# Editing a nanobody against a fungal RRM domain

The target was an RRM domain-containing protein from Agaricomycotina fungi, possibly a single domain of a longer chain. The site considered here comprised several of its strands and the neighbouring loops, with a mix of aromatic, aliphatic and polar side chains.

Target sequence: MSFTQPNATLYVHNLNDKVKKEELRTQLYALFTTYGRVVDIVAMKGPRMRGQAFLVFADLAGATAALRACEGIVFYDKPMVRRRLMEFR

Starting nanobody: EVQLQASGGGFVQPGGSLRLSCAASGAIFGVYSVGWFRQAPGKEREFVSAINWISDRIHYYADSVKGRFTISRDNSKNTVYLQMNSLRAEDTATYYCAWRTITDDPTEVEYWGQGTQVTVSS

The structures and binding effects below may be plausible, but all were computed and none was measured. Numbering runs sequentially along each chain, without an antibody numbering scheme. Every edit was made to the nanobody, on the best design so far, called the parent.

## Round 1: S33L/A50L/E108R

This round put leucines into CDR1 and CDR2 and reversed a charge in CDR3. The starting nanobody could not be placed reliably on the target, so the old residues had no known partners. S33L/A50L/E108R was a predicted loss for binding. The variant could not be placed either, and the parent was kept.

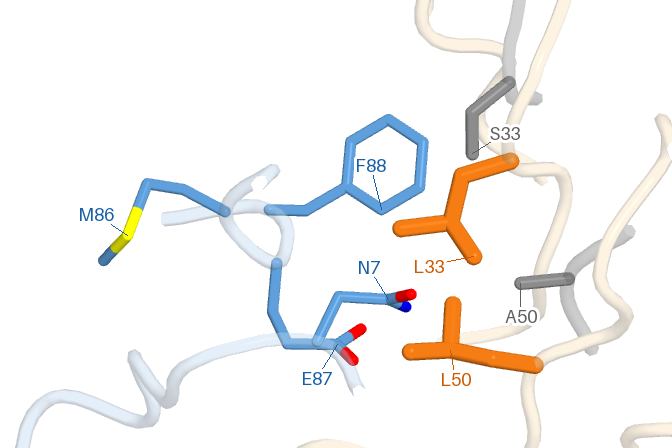
S33L and A50L near target N7, M86, E87 and F88, with old side chains in gray, new ones in orange and target residues in blue. Here and below, any dashes link polar atoms that lie close in one sampled model; the text follows the consensus of the predictions, so the two can differ.

## Round 2: V34L/R100K

V34 in CDR1 grew slightly, while R100 in CDR3 became a lysine, keeping its charge. Neither had an established contact. Following V34L/R100K, the complex was predicted to be less stable. Its geometry remained too uncertain to explain why, and both edits were dropped.

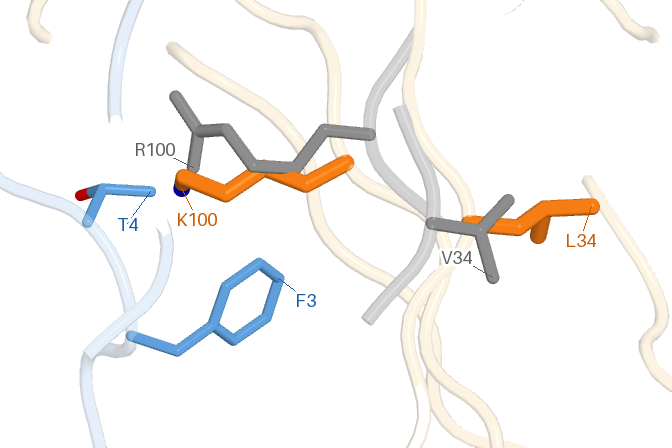
R100K and V34L near target F3 and T4, with the parent laid onto the variant's pose.

## Round 3: I54R/A98D/R100S

These edits added a positive charge to CDR2 and, in CDR3, introduced an acid and removed an arginine, all at positions without known partners. In the I54R/A98D/R100S variant, the modelled interaction was weakened. No dependable binding mode appeared, so the parent stayed.

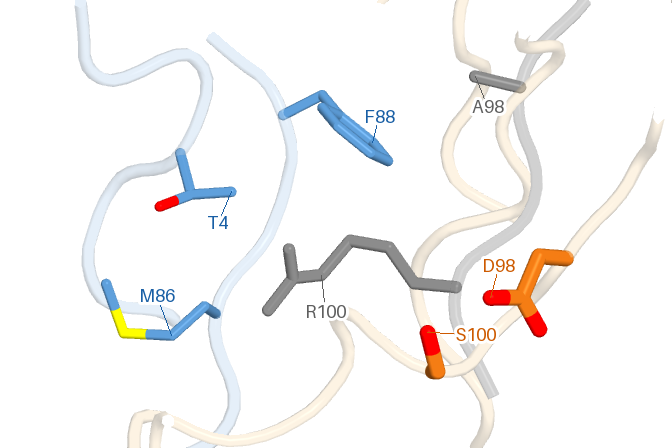
R100S and A98D near target T4, M86 and F88.

## Round 4: G35D/A50E/D104Y

Small residues in CDR1 and CDR2 became acids, and an acid in CDR3 became aromatic. Their original contacts were unknown. The G35D/A50E/D104Y change was predicted to hurt binding and was discarded. Burying acids is generally costly, but the uncertain placement left that explanation untested.

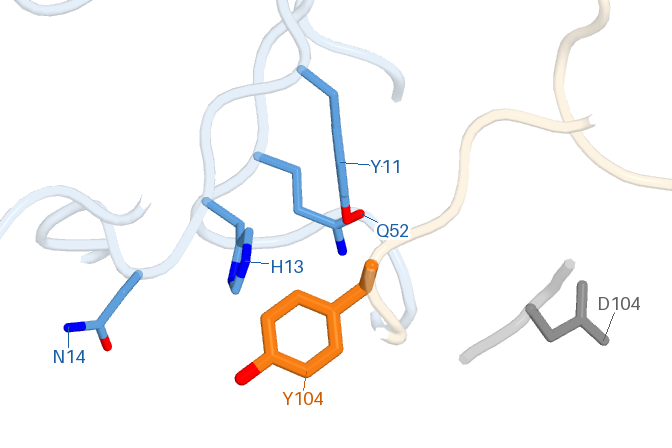
D104Y near target Y11, H13, N14 and Q52, with the parent laid onto the variant's pose.

## Round 5: R100L

Here R100, still without an assigned partner, was replaced on its own by a shorter, nonpolar residue. R100L was predicted to be affinity-reducing and was set aside. There were no trustworthy contacts to inspect, but this isolated edit suggested that arginine offered something leucine lacked.

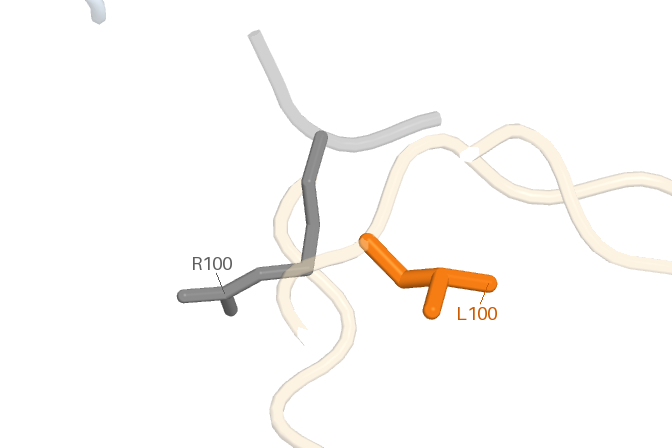
R100L, with the parent laid onto the variant's pose and no target residue close enough to draw.

## Round 6: G35T/I102F

G35 in CDR1 gained a branched side chain, and I102 in CDR3 became aromatic. Neither had defined contacts beforehand. Owing to G35T/I102F, the predicted complex weakened. The extra bulk brought no clear docking arrangement, and the parent was retained.

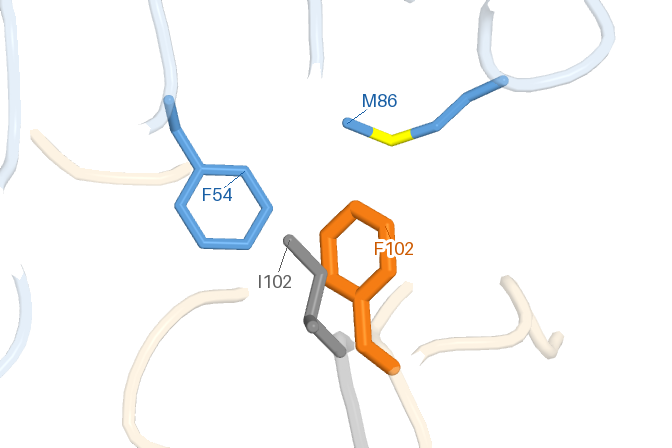
I102F near target F54 and M86, with the parent laid onto the variant's pose.

## Round 7: A98P

A98, at the base of CDR3 and with no known partner, became a proline. A98P was a computed loss for binding and was not kept. Proline removes a backbone hydrogen-bond donor and may have disturbed the base of the loop, though the still unresolved complex could not confirm this.

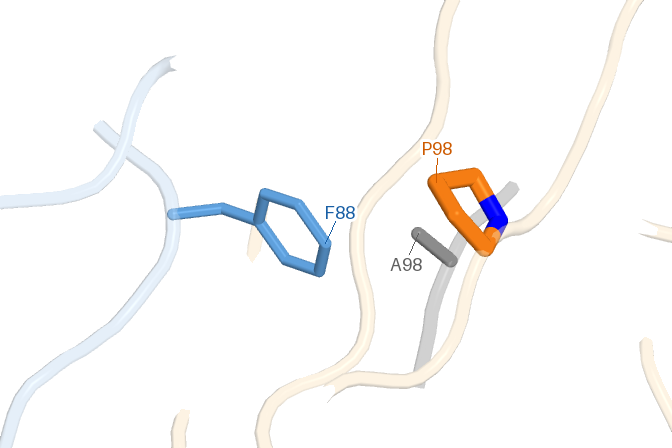
A98P near target F88.

## Round 8: I102T/T107E

Both edits made CDR3 more polar, at positions whose contacts were undetermined. Following I102T/T107E, the modelled complex was less stable. The nanobody again found no convincing position, leaving the cause open and the parent unchanged.

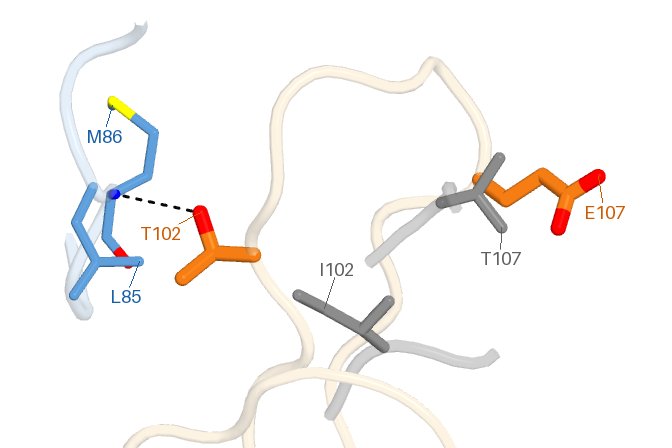
I102T and T107E near target L85 and M86, with the parent laid onto the variant's pose.

## Round 9: G30A/P106Y

G30 in CDR1 gained a methyl group, and P106 in CDR3 became a tyrosine. Neither old residue had a known partner. In the G30A/P106Y variant, the predicted interaction was strengthened, and this design became the parent.

The nanobody now had a credible pose. A30 rested against target M49, while Y106 lay against target Y11, H13 and Q52 and hydrogen-bonded through its backbone to target R83. A tyrosine ring plausibly suited that aromatic and polar patch, as a methyl suited methionine. Because the edits came together, neither could take sole credit.

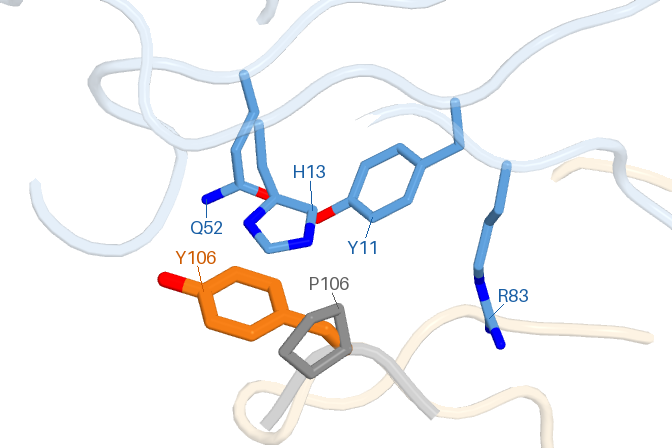
P106Y near target Y11, H13, Q52 and R83.

## Round 10: S33H

S33 in CDR1 touched target E87 and hydrogen-bonded to the backbone of target F88. The S33H change was predicted to be about neutral for binding, so the parent stayed.

H33 leaned on target F88 without the hydrogen bond. Elsewhere, nanobody R45, Y60 and R100 lost contact with target F3, R89 and T4, respectively. The new ring contact may have offset these losses.

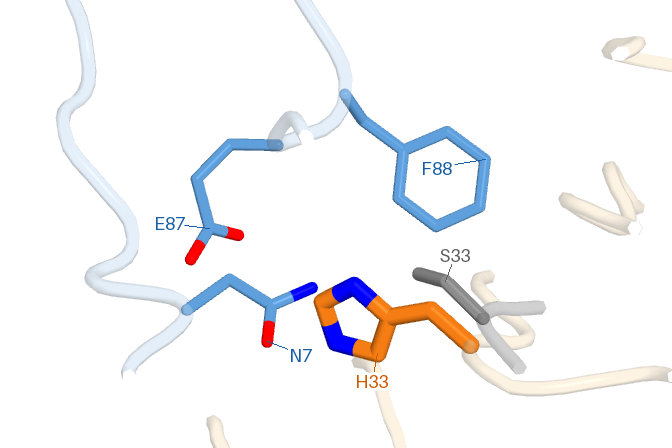
S33H near target N7, E87 and F88.

## Round 11: I54M/R100W

I54 in CDR2 sat against the target's hydrophobic V42, F54 and V56. R100 met target T4, M86 and F88 and hydrogen-bonded to the M86 backbone. I54M/R100W was predicted to be strongly affinity-reducing and was rejected.

The variant could no longer be placed with confidence. Tryptophan may have fitted poorly where a flexible arginine had lain, but methionine could also have spoiled the fit of the branched isoleucine.

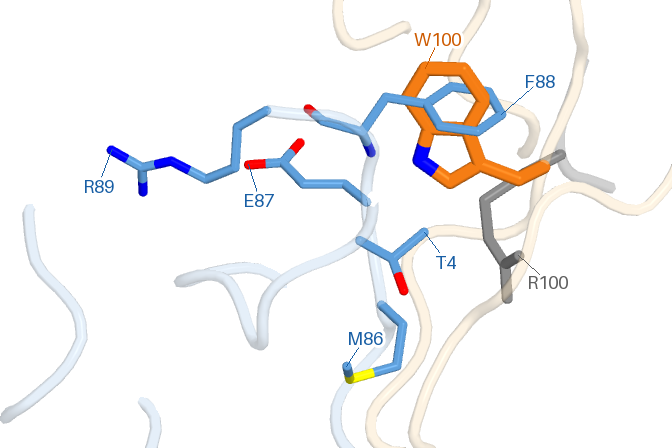
R100W near target T4, M86, E87, F88 and R89, with the variant laid onto the parent's pose.

## Round 12: F29W/Y32I/T107R

In CDR1, F29 touched target R48 and M49, while Y32 touched target L85 and hydrogen-bonded to the M86 backbone. T107 in CDR3 only grazed target R83. Owing to F29W/Y32I/T107R, the predicted complex strengthened, and all three edits were carried forward.

W29 contacted target R48, I32 kept L85 without the hydrogen bond, and R107 still only grazed R83. Nanobody F47 lost target F88, I54 lost target V56, and D104 lost its salt bridge to target R48. Tryptophan's broad ring may have suited the arginine, but the contacts did not readily explain the gain.

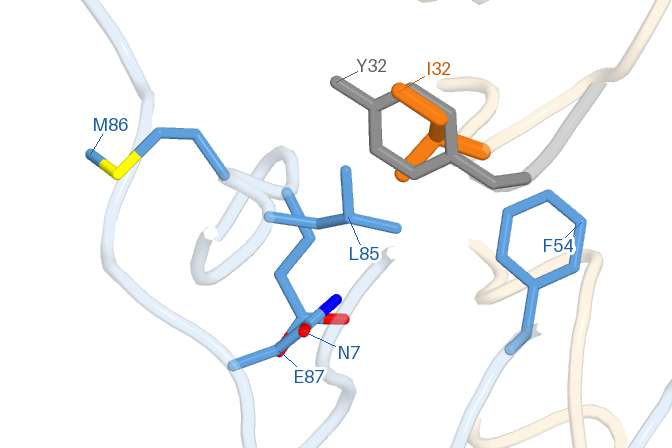
Y32I near target N7, F54, L85, M86 and E87.

## Round 13: R100T/E108Y

R100 still met target T4, M86 and F88. E108 touched target R83 and L85 and formed a salt bridge with R83. Both CDR3 residues hydrogen-bonded to the target's M86 backbone. R100T/E108Y was a predicted loss for binding, and the parent remained.

The pose became unreliable. Replacing both long, charged side chains probably removed a shared grip on this strand, although their contributions could not be separated.

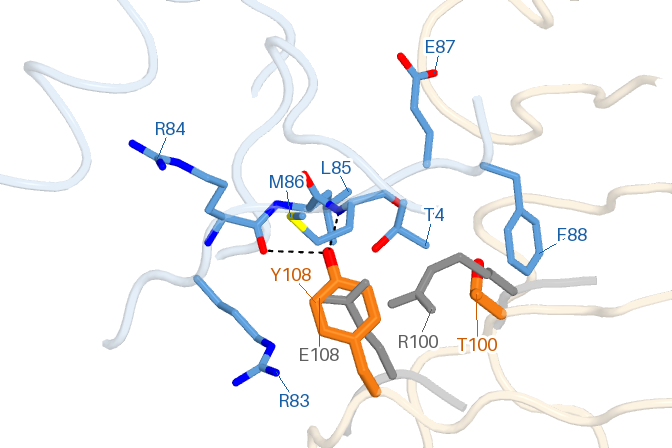
E108Y and R100T beside target T4 and the stretch from R83 to F88.

## Round 14: I32T/D56S

I32 in CDR1 rested on target L85, whereas D56 in CDR2 had no consistent partner. Following I32T/D56S, the complex was predicted to be more stable, making this the new parent.

T32 merely brushed target F54 and L85, and S56 remained unengaged. Nanobody I102 lost target L85, and E108 lost its salt bridge to target R83. These contacts did not account for the improvement, but suggested that the salt bridge was dispensable.

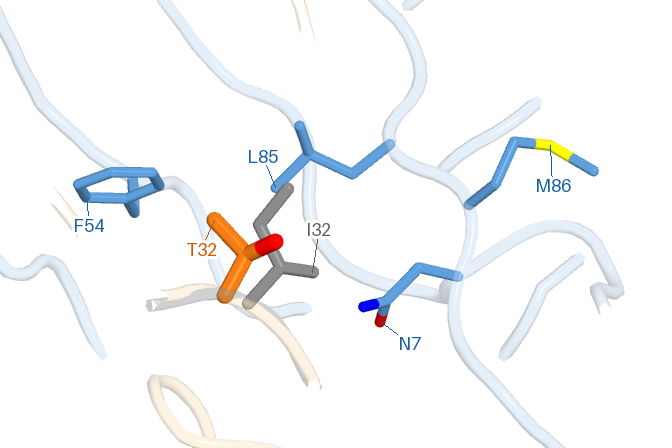
I32T near target N7, F54, L85 and M86.

## Round 15: S33V/I102M

S33 retained its contact with target E87 and its hydrogen bond to the F88 backbone, while I102 lay against target Y11. In the S33V/I102M variant, the modelled interaction was greatly weakened, and both edits were discarded.

V33 touched target F88, M102 still reached target Y11, and nanobody E110 lost target F88. The missing hydrogen bond was unlikely to be the whole explanation, since S33H had lost it at little predicted cost. Valine's nonpolar branch or methionine's flexibility may have contributed.

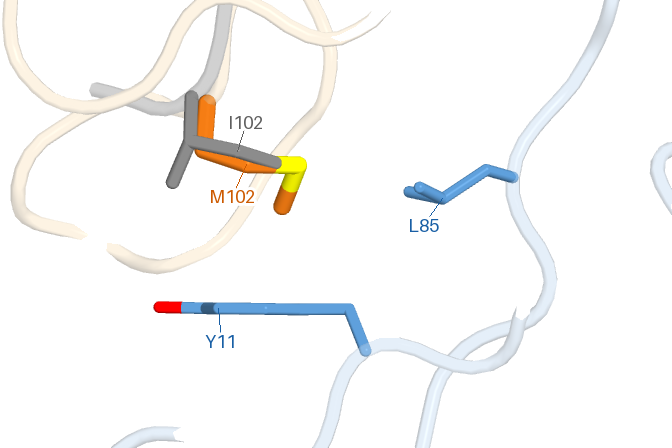
I102M near target Y11 and L85.

## Round 16: D105G

D105 in CDR3 made no persistent contact with the target. The D105G change was predicted to help binding and was kept. G105 made no lasting contact either, so the effect was presumably indirect. Removing the charge or freeing the backbone may have helped the neighbouring Y106 settle.

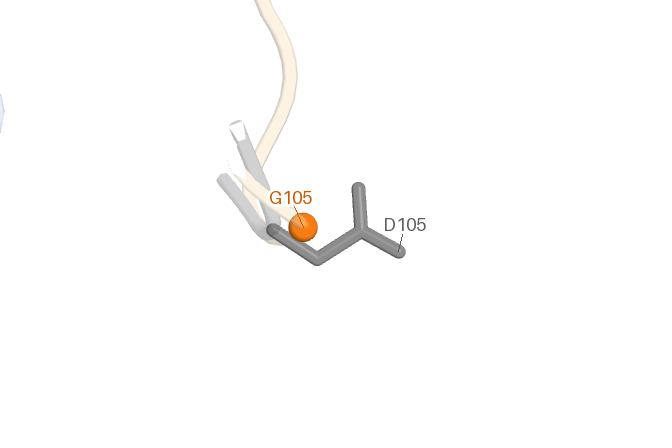
D105G, with no target residue close enough to draw.

## The resulting design

The best design combined F29W/G30A/Y32T/D56S/D105G/P106Y/T107R. Its predicted binding was far better than the start's, although the modelled interface was only moderately confident.

Final nanobody: EVQLQASGGGFVQPGGSLRLSCAASGAIWAVTSVGWFRQAPGKEREFVSAINWISSRIHYYADSVKGRFTISRDNSKNTVYLQMNSLRAEDTATYYCAWRTITDGYREVEYWGQGTQVTVSS

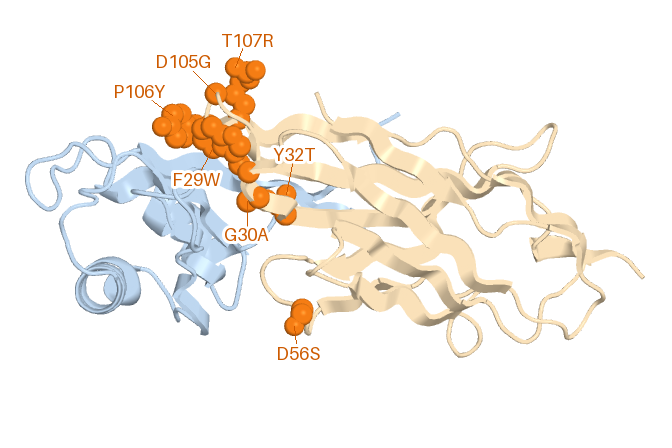
The whole final complex, with the target in pale blue, the nanobody in pale orange and side chains differing from the start as orange spheres.

## What the predictions favored

The predictions favored covering the target's exposed hydrophobic and aromatic residues. Target F3 and F88 were enclosed by nanobody side chains that included the framework aromatics F37, F47 and W112 and the small A50 and A98. Nanobody I54 and I102 supplied branched hydrophobes for target V42, F54 and Y11. Aromatics served the flanks, with Y106 against target Y11, H13 and Q52, and W29 against target R48 and M49. Beside W29, the small A30 met target M44, M49 and F54.

Along target L85 to F88, the favored side chains could make polar contacts. Nanobody E108 and S33 hydrogen-bonded to the target backbone, N52 and Y60 hydrogen-bonded to target E87, and the long R100 spanned target T4, M86 and F88. A small threonine sufficed at nanobody position 32, and glycine was preferred to aspartate at 105.

The predictions argued against proline at nanobody position 98 and against replacing R100, since every variant lacking that arginine fared worse. They also discouraged replacing I54, I102 or E108, though those positions were only tested alongside other edits.